Client: The target is a phage tail collar domain-containing protein from Alphaproteobacteria: MTNAIIRAAALALALGAFPGAPASAQEDYLGKVITVAANFCPRGTLPADGRLLPIAQYTALFSLLGTQYGGDGRTTFSLPDLAGATASANGRALKHCVVGEGIYPSRS

The starting binder is a nanobody: QLQLVESGGGLVQAGGSLRLSCTASGSSYILGWFRQGPGKEREFVAVISDDAGRIYYVDSVKGRFTISRDNAKNTLYLQMNSLKSEDTAVYYCAAINLGTSRIDYWGKGTRVTVSS

Computed backbone of the complex, before any changes:
């Protein structure tokens, strides 16, 4: 009994004709911390290196983080500093990034 | 195009109250208040999410100022109580783009003067 051949042909047709039924947009929440293998943070994210950010330019992110990681809370706030928090398989730390453009999360 | 029109500013004695209003179109924006005192940079005051579920204040106004919104009227409010001379500023309503976390629109401002 070799149902795999018939099932594989059906799956190939479904993949080729699949119109992207999960039509999901980028679903990252603003303020989410992501970990990437690249040595840079992707567009729309910022390095989690404790840097100061101007509130007027990152007001939505500030509304989530406040000054818990630093800043004066009048014109500036800080991102968390996660540099080197986790080593990779080769002892090289992965890069942590904060989503600076994304879905505004709801509080439960 | 989104327009922001502030009102409710004026001259008030220390310890007094004012309520600022801002009419804004659309509900896909976080709305906030900023202020600029004489010779100072514009600073954050308060922000409220589009569903009013998330509110944040600068520490210097907590317990004295209340931000709110009425989505049926597309109106943002700032109730300012126990006013101090340090609150003297031009107050600006701002609409913050959720996708970029940046201010897209500023109002023209309304002046608040707190006399001692």
């Amino acid at each position: 009994m070799t149902n795999a051949i018939i099932r594989a042909a059906a799956l190939a047709l479904a993949l080729g004709a699949f119109p992207g039924a999960p039509a999901s947009a980028q679903e990252d929440y603003l303020g989410k911390v992501i970990t990437v293998a690249a040595n840079f943070c992707p567009r729309g994210t910022l390095p989690a290196d404790g840097r100061l950010l101007p509130i007027a330019q990152y007001t939505a992110l500030f509304s989530l983080l406040g000054t818990q990681y630093g800043g004066d809370g009048r014109t500036t706030f800080s991102l968390p500093d996660l540099a080197g928090a986790t080593a990779s398989a080769n002892g090289r730390a992965l890069k942590h990034c904060v989503v600076g453009e994304g879905i505004y999360p709801s509080r439960s | 195009q989104l327009q922001l029109v502030e009102s409710g500013g004026g001259l008030v004695q220390a310890g007094g109250s004012l309520r600022l209003s801002c009419t804004a179109s659309g509900s896909s924006y976080i709305l906030g208040w900023f202020r600029q005192g004489p010779g100072k940079e514009r600073e954050f005051v308060a922000v409220i999410s589009d569903d009013a579920g998330r509110i944040y204040y600068v520490d210097s106004v907590k317990g004295r100022f209340t931000i709110s919104r009425d989505n049926a009227k597309n109106t943002l409010y700032l109730q300012m109580n126990s006013l101090k001379s340090e609150d003297t500023a031009v107050y600006y309503c701002a609409a913050i783009n959720l996708g970029t976390s940046r201010i897209d629109y500023w109002g023209k401002g309304t002046r608040v003067t707190v006399s001692s």

Where do they meet?

Consultant: On the target's helical stretch from Ile55 to Leu64 and on loops carrying Arg74 and Tyr104. Numbering is sequential along each chain, with no antibody scheme. All structures and outcomes here are predictions, untested by experiment.

Client: The first trial changes binder valine 47 to isoleucine. The valine rests against target Thr59.

Consultant: This outperforms the start in silico and becomes the baseline, the design that mutations are made on and compared with. Ile47 keeps that contact and reaches target Ser63, so its extra carbon probably fills space against the helix.

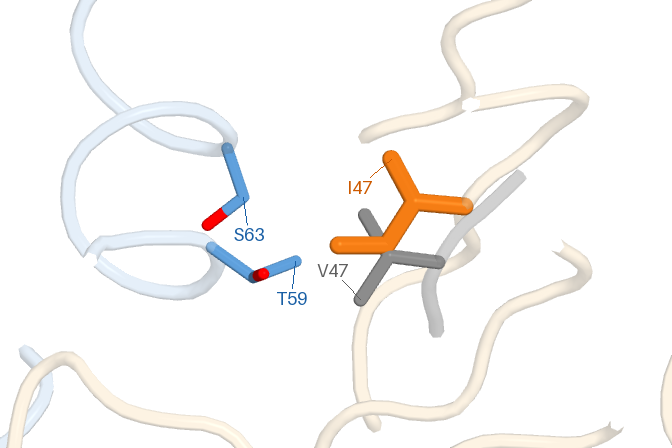
Valine 47 to isoleucine, with the old side chain gray, the new one orange, and target Thr59 and Ser63 blue. Each close-up shows one of several predicted models, with close polar atoms joined by dashes; some don't hold up in repeat predictions, and the text doesn't count them.

Client: What about serine 101 to threonine? The serine's backbone hydrogen-bonds to that of target Thr59.

Consultant: The two tie in silico, so serine stays. Threonine instead touches target Leu30 and Glu101 and bonds to the Gly100 backbone, while binder Gly99 loses its backbone bond to target Gly102. Gains and losses may cancel.

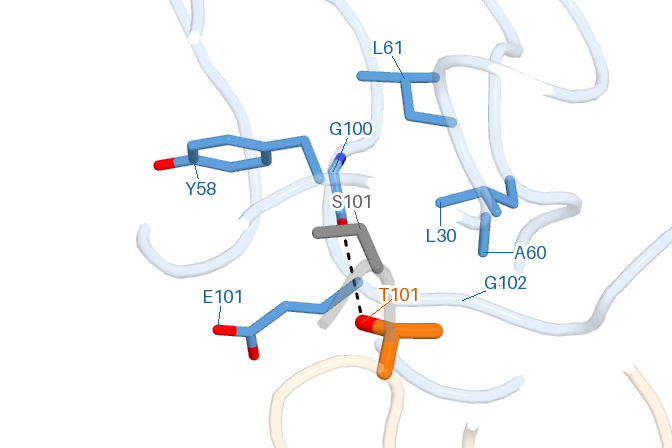
Serine 101 to threonine, near target Leu30, Gly100 and Glu101.

Client: And serine 101 to glycine, starting from that same Thr59 bond?

Consultant: It also matches the baseline in silico and is not kept. Glycine bonds to the backbones of target Thr59 and Ala60, which suggests the side chain is dispensable in this baseline.

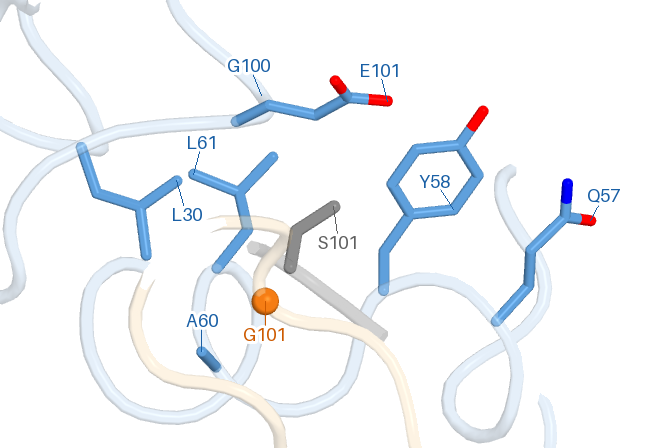
Serine 101 to glycine, near target Tyr58, Ala60 and Leu61.

Client: Binder Arg54 touches target Leu64 and sits near the like-charged Arg107. How does arginine 54 to tyrosine fare?

Consultant: It underperforms in silico. Tyrosine lies against target Tyr104 and Arg107, but binder Gly99 and Ser101 lose their backbone bonds to the target, perhaps outweighing any relief from repulsion.

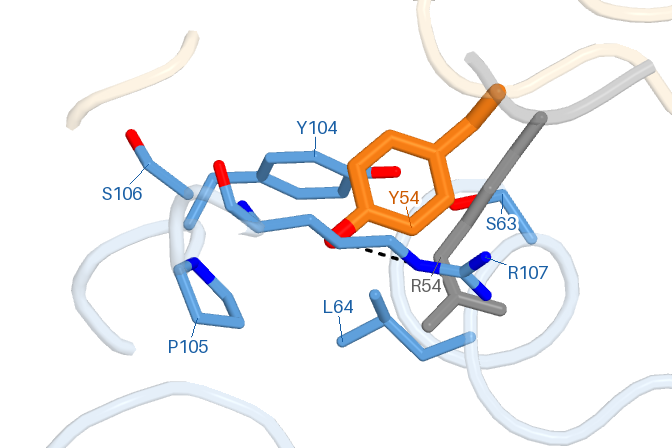
Arginine 54 to tyrosine, beside target Leu64, Tyr104 and Arg107.

Client: What about leucine 98 to lysine? The leucine contacts target Tyr104.

Consultant: Lysine far outperforms it in silico and joins the baseline. It still contacts Tyr104, while binder Ser101 gains hydrogen bonds to the backbones of target Tyr58 and Thr59 and contact with Ala60. Lysine's long stem may preserve packing while its charged tip favors water, settling the binder loop.

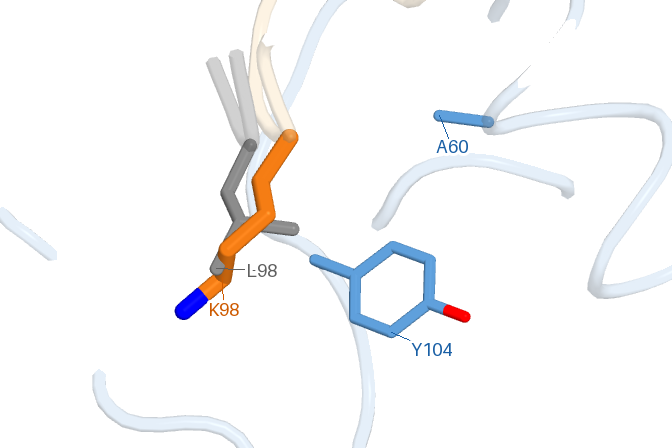
Leucine 98 to lysine, beside target Ala60 and Tyr104.

Client: Then lysine 98 to serine, at that Tyr104 contact?

Consultant: Serine underperforms in silico. It too touches Tyr104, so the contacts alone don't explain the preference for lysine.

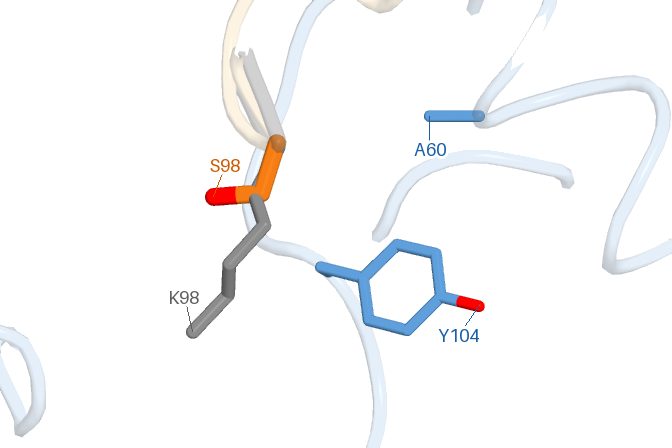
Lysine 98 to serine, beside target Ala60 and Tyr104.

Client: Binder Ile96 sits against target Thr59 and Ala60. What does isoleucine 96 to threonine do?

Consultant: In silico, it underperforms by a wide margin. Threonine only grazes Ala60 and the binder shifts, separating its Ile47, Tyr56 and Lys98 from target Thr59, Phe62 and Tyr104, respectively. The contacts gained elsewhere apparently cannot compensate.

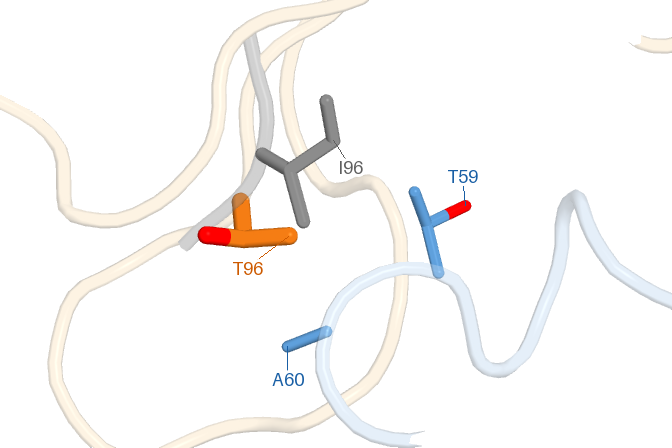
Isoleucine 96 to threonine, near target Thr59 and Ala60.

Client: Binder Ser101 now hydrogen-bonds to the target backbone from Tyr58 through Leu61. What about serine 101 to arginine?

Consultant: That greatly underperforms in silico. Arginine forms a salt bridge with target Glu101 and backbone bonds with Tyr58 and Thr59, but gives up the bonds to Ala60 and Leu61. A small hydroxyl seems to suit this spot better than a long, charged side chain.

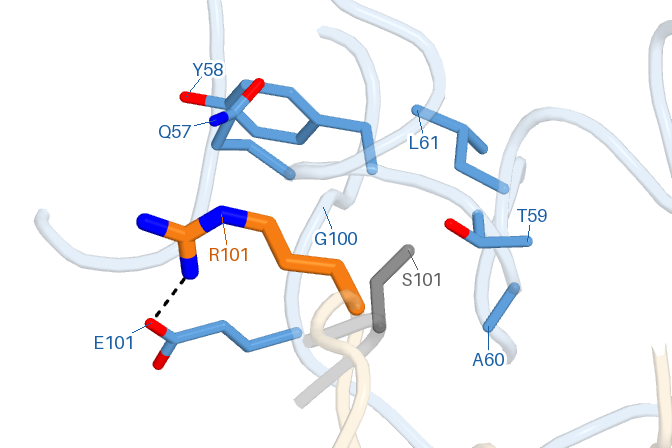
Serine 101 to arginine, near target Tyr58, Thr59 and Glu101.

Client: And arginine 102 to glutamate? The arginine just brushes target Gln57.

Consultant: The mutation underperforms in silico. It puts a negative charge near target Glu101, probably causing repulsion, and binder Phe34 loses contact with target Ala56.

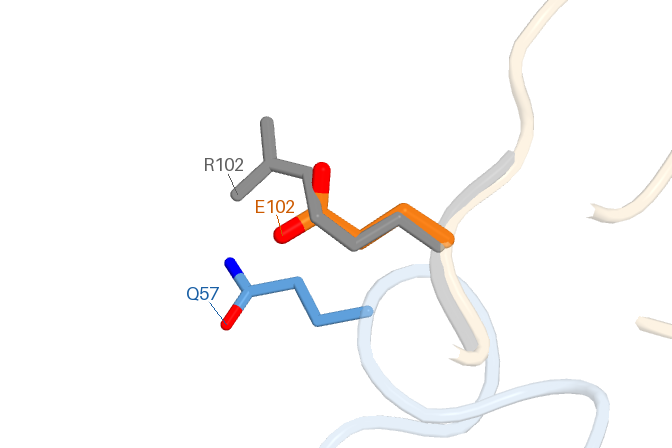
Arginine 102 to glutamate, near target Gln57.

Client: Binder Asn97 has only a glancing contact with target Ala60. How about asparagine 97 to aspartate?

Consultant: It underperforms heavily in silico. Aspartate has no stable target contact, binder Ile96 leaves target Ala60, and binder Ser101 loses bonds to target Thr59 and Ala60. The neutral asparagine may help shape the loop that positions them.

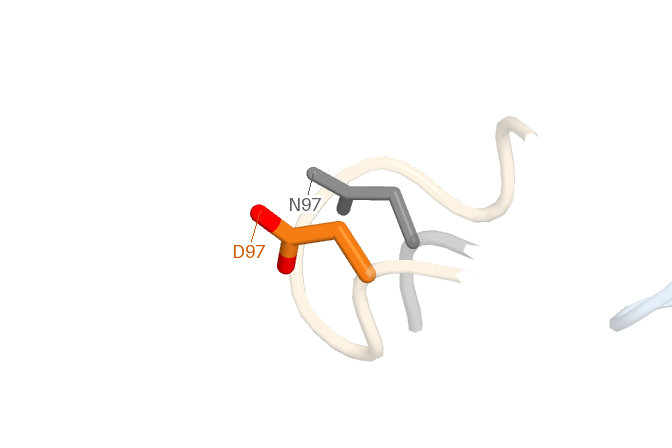
Asparagine 97 to aspartate, with no target residue close enough to draw.

Client: What about glycine 99 to arginine? The glycine shares a backbone hydrogen bond with target Gly102.

Consultant: This trial outperforms the baseline in silico and replaces it. Arginine keeps the bond, leans against Gly102 and forms a salt bridge with target Glu27. The added packing and charge pairing plausibly help.

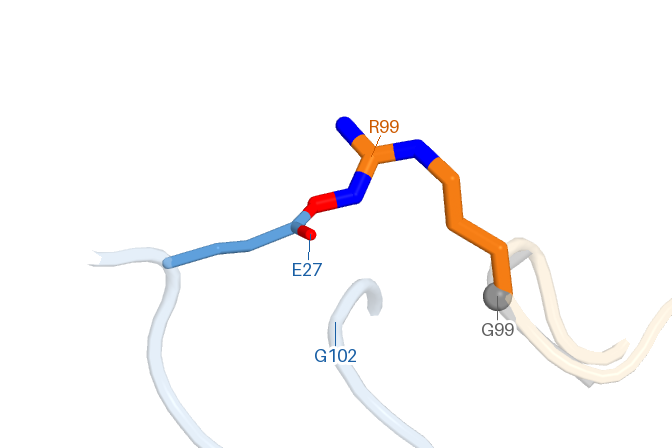
Glycine 99 to arginine, beside target Glu27 and Gly102.

Client: Binder Ile30 touches target Ala60 and Tyr104. Does isoleucine 30 to leucine matter?

Consultant: The result is level in silico, and isoleucine stays. Leucine reaches both residues, so either hydrophobic shape seems to serve, although binder Ile47 and Ser49 lose contacts.

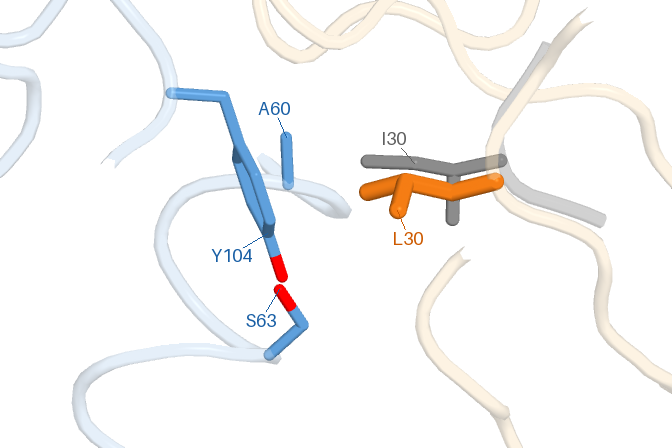
Isoleucine 30 to leucine, near target Ala60 and Tyr104.

Client: And isoleucine 103 to glutamine, where the isoleucine rests on target Ala56?

Consultant: Glutamine far underperforms isoleucine in silico. It hydrogen-bonds to target Thr59, but the Ala56 contact goes, as does binder Arg99's salt bridge. Alanine's methyl group probably prefers a nonpolar neighbor.

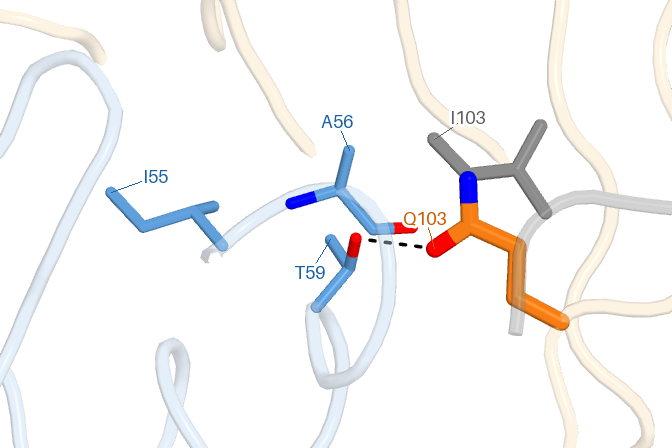
Isoleucine 103 to glutamine, near target Ala56 and Thr59.

Client: Binder Arg99 engages target Glu27 and Gly102. What follows from arginine 99 to tyrosine?

Consultant: Little changes in silico, so arginine remains. Tyrosine keeps the backbone bond and packing at Gly102, though the salt bridge and some of binder Ser101's hydrogen bonds disappear. Arginine's advantage over glycine may therefore owe more to packing than to charge.

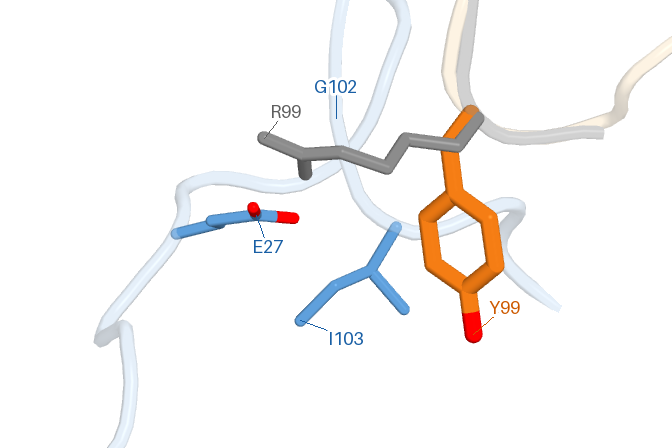
Arginine 99 to tyrosine, beside target Glu27 and Gly102.

Client: What about serine 101 to leucine, given serine's bonds to target Tyr58 through Leu61?

Consultant: It underperforms sharply in silico. Leucine touches target Leu30, Ala60, Glu101 and Gly102, but its side chain cannot hydrogen-bond. Binder Arg99 also loses its backbone bond, suggesting that the bulk disturbs the loop.

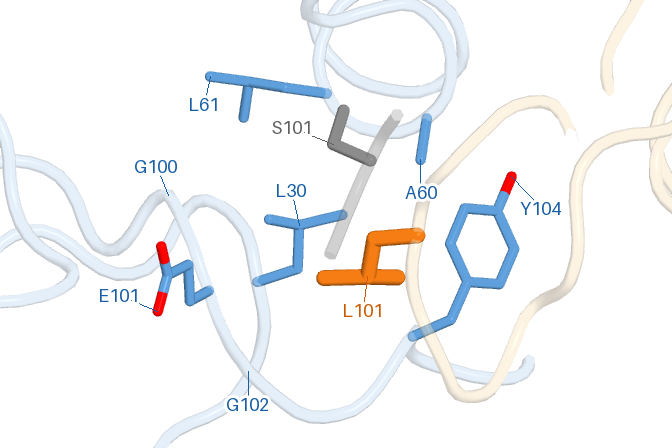
Serine 101 to leucine, among target Leu30, Ala60, Glu101 and Gly102.

Client: Binder Ile47 spans target Thr59 and Ser63. How does isoleucine 47 to asparagine compare?

Consultant: In silico, it greatly underperforms the baseline. Asparagine scarcely reaches target Thr59, Phe62 and Ser63. Together with the valine result, this points to a need for enough nonpolar bulk against the helix.

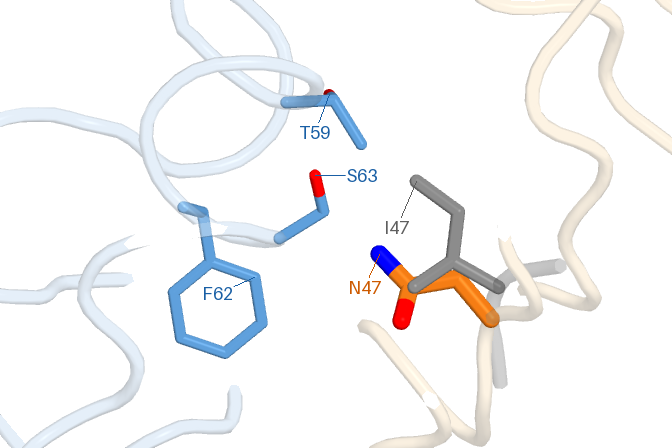
Isoleucine 47 to asparagine, near target Thr59, Phe62 and Ser63.

Client: And serine 101 to isoleucine, at those same bonds to target Tyr58 through Leu61?

Consultant: That underperforms severely in silico. No reliable binding arrangement is predicted, so there are no new contacts to interpret. As with leucine, added bulk and the missing hydroxyl may be responsible.

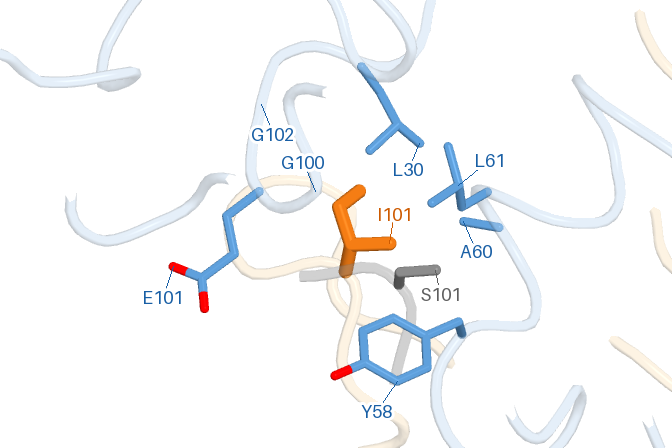
Serine 101 to isoleucine, with target Tyr58, Ala60 and Leu61.

Client: What about isoleucine 96 to serine, where isoleucine meets target Thr59 and Ala60?

Consultant: It is on a par with the baseline in silico, so isoleucine stays. Serine touches Thr59 and hydrogen-bonds to the Ala60 backbone, while binder Arg54 gains bonds to the backbones of target Ser63 and Leu64. These bonds, absent with threonine, may make up for lost bulk.

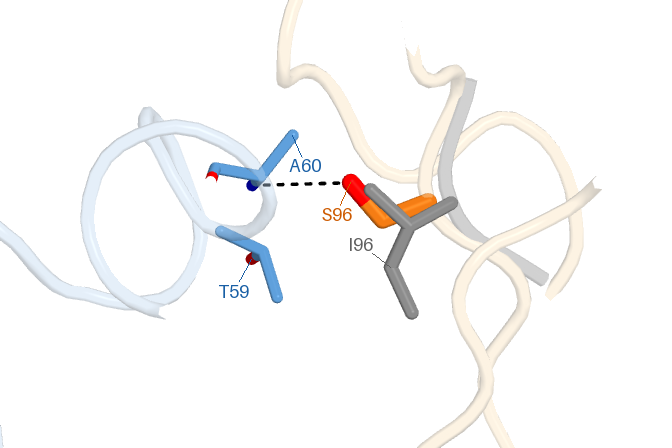
Isoleucine 96 to serine, near target Thr59 and Ala60.

Client: Which design is best overall?

Consultant: The one combining valine 47 to isoleucine, leucine 98 to lysine and glycine 99 to arginine. It far outperforms the start in silico, with a confidently predicted interface. Its sequence is: QLQLVESGGGLVQAGGSLRLSCTASGSSYILGWFRQGPGKEREFVAIISDDAGRIYYVDSVKGRFTISRDNAKNTLYLQMNSLKSEDTAVYYCAAINKRTSRIDYWGKGTRVTVSS

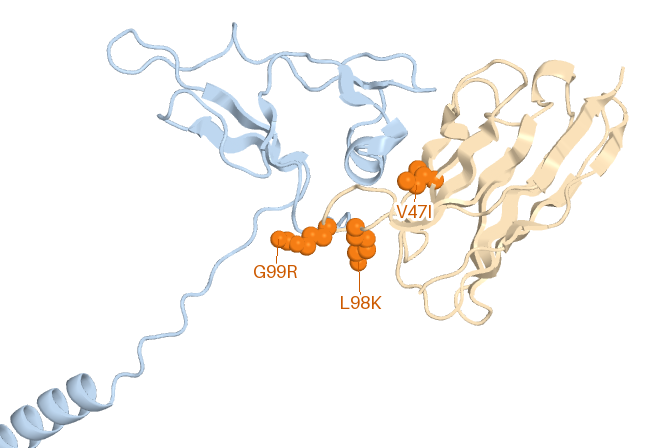
The final complex, with the target pale blue, the binder pale orange and the side chains that differ from the start as orange spheres.

Client: So what does this target want from a binder?

Consultant: The predictions favor nonpolar side chains against its helical stretch: isoleucine at binder positions 47 and 103, and isoleucine or leucine at 30. Position 96 accepts isoleucine or serine. Toward the target's loops, they favor lysine at 98 against Tyr104, and arginine or tyrosine at 99 against Gly102. Binder Glu43 and Phe44 also engage target Arg74, though no trial tests them.

At binder position 101, they favor a small residue that can hydrogen-bond to the target backbone, as serine does. Glycine and threonine match it, but are compared only before Lys98 is in place.

They argue against arginine, leucine or isoleucine at 101, polar amides at 47 or 103, threonine at 96, serine at 98, tyrosine at 54, and acidic replacements for binder Asn97 or Arg102, even though those two hardly touch the target.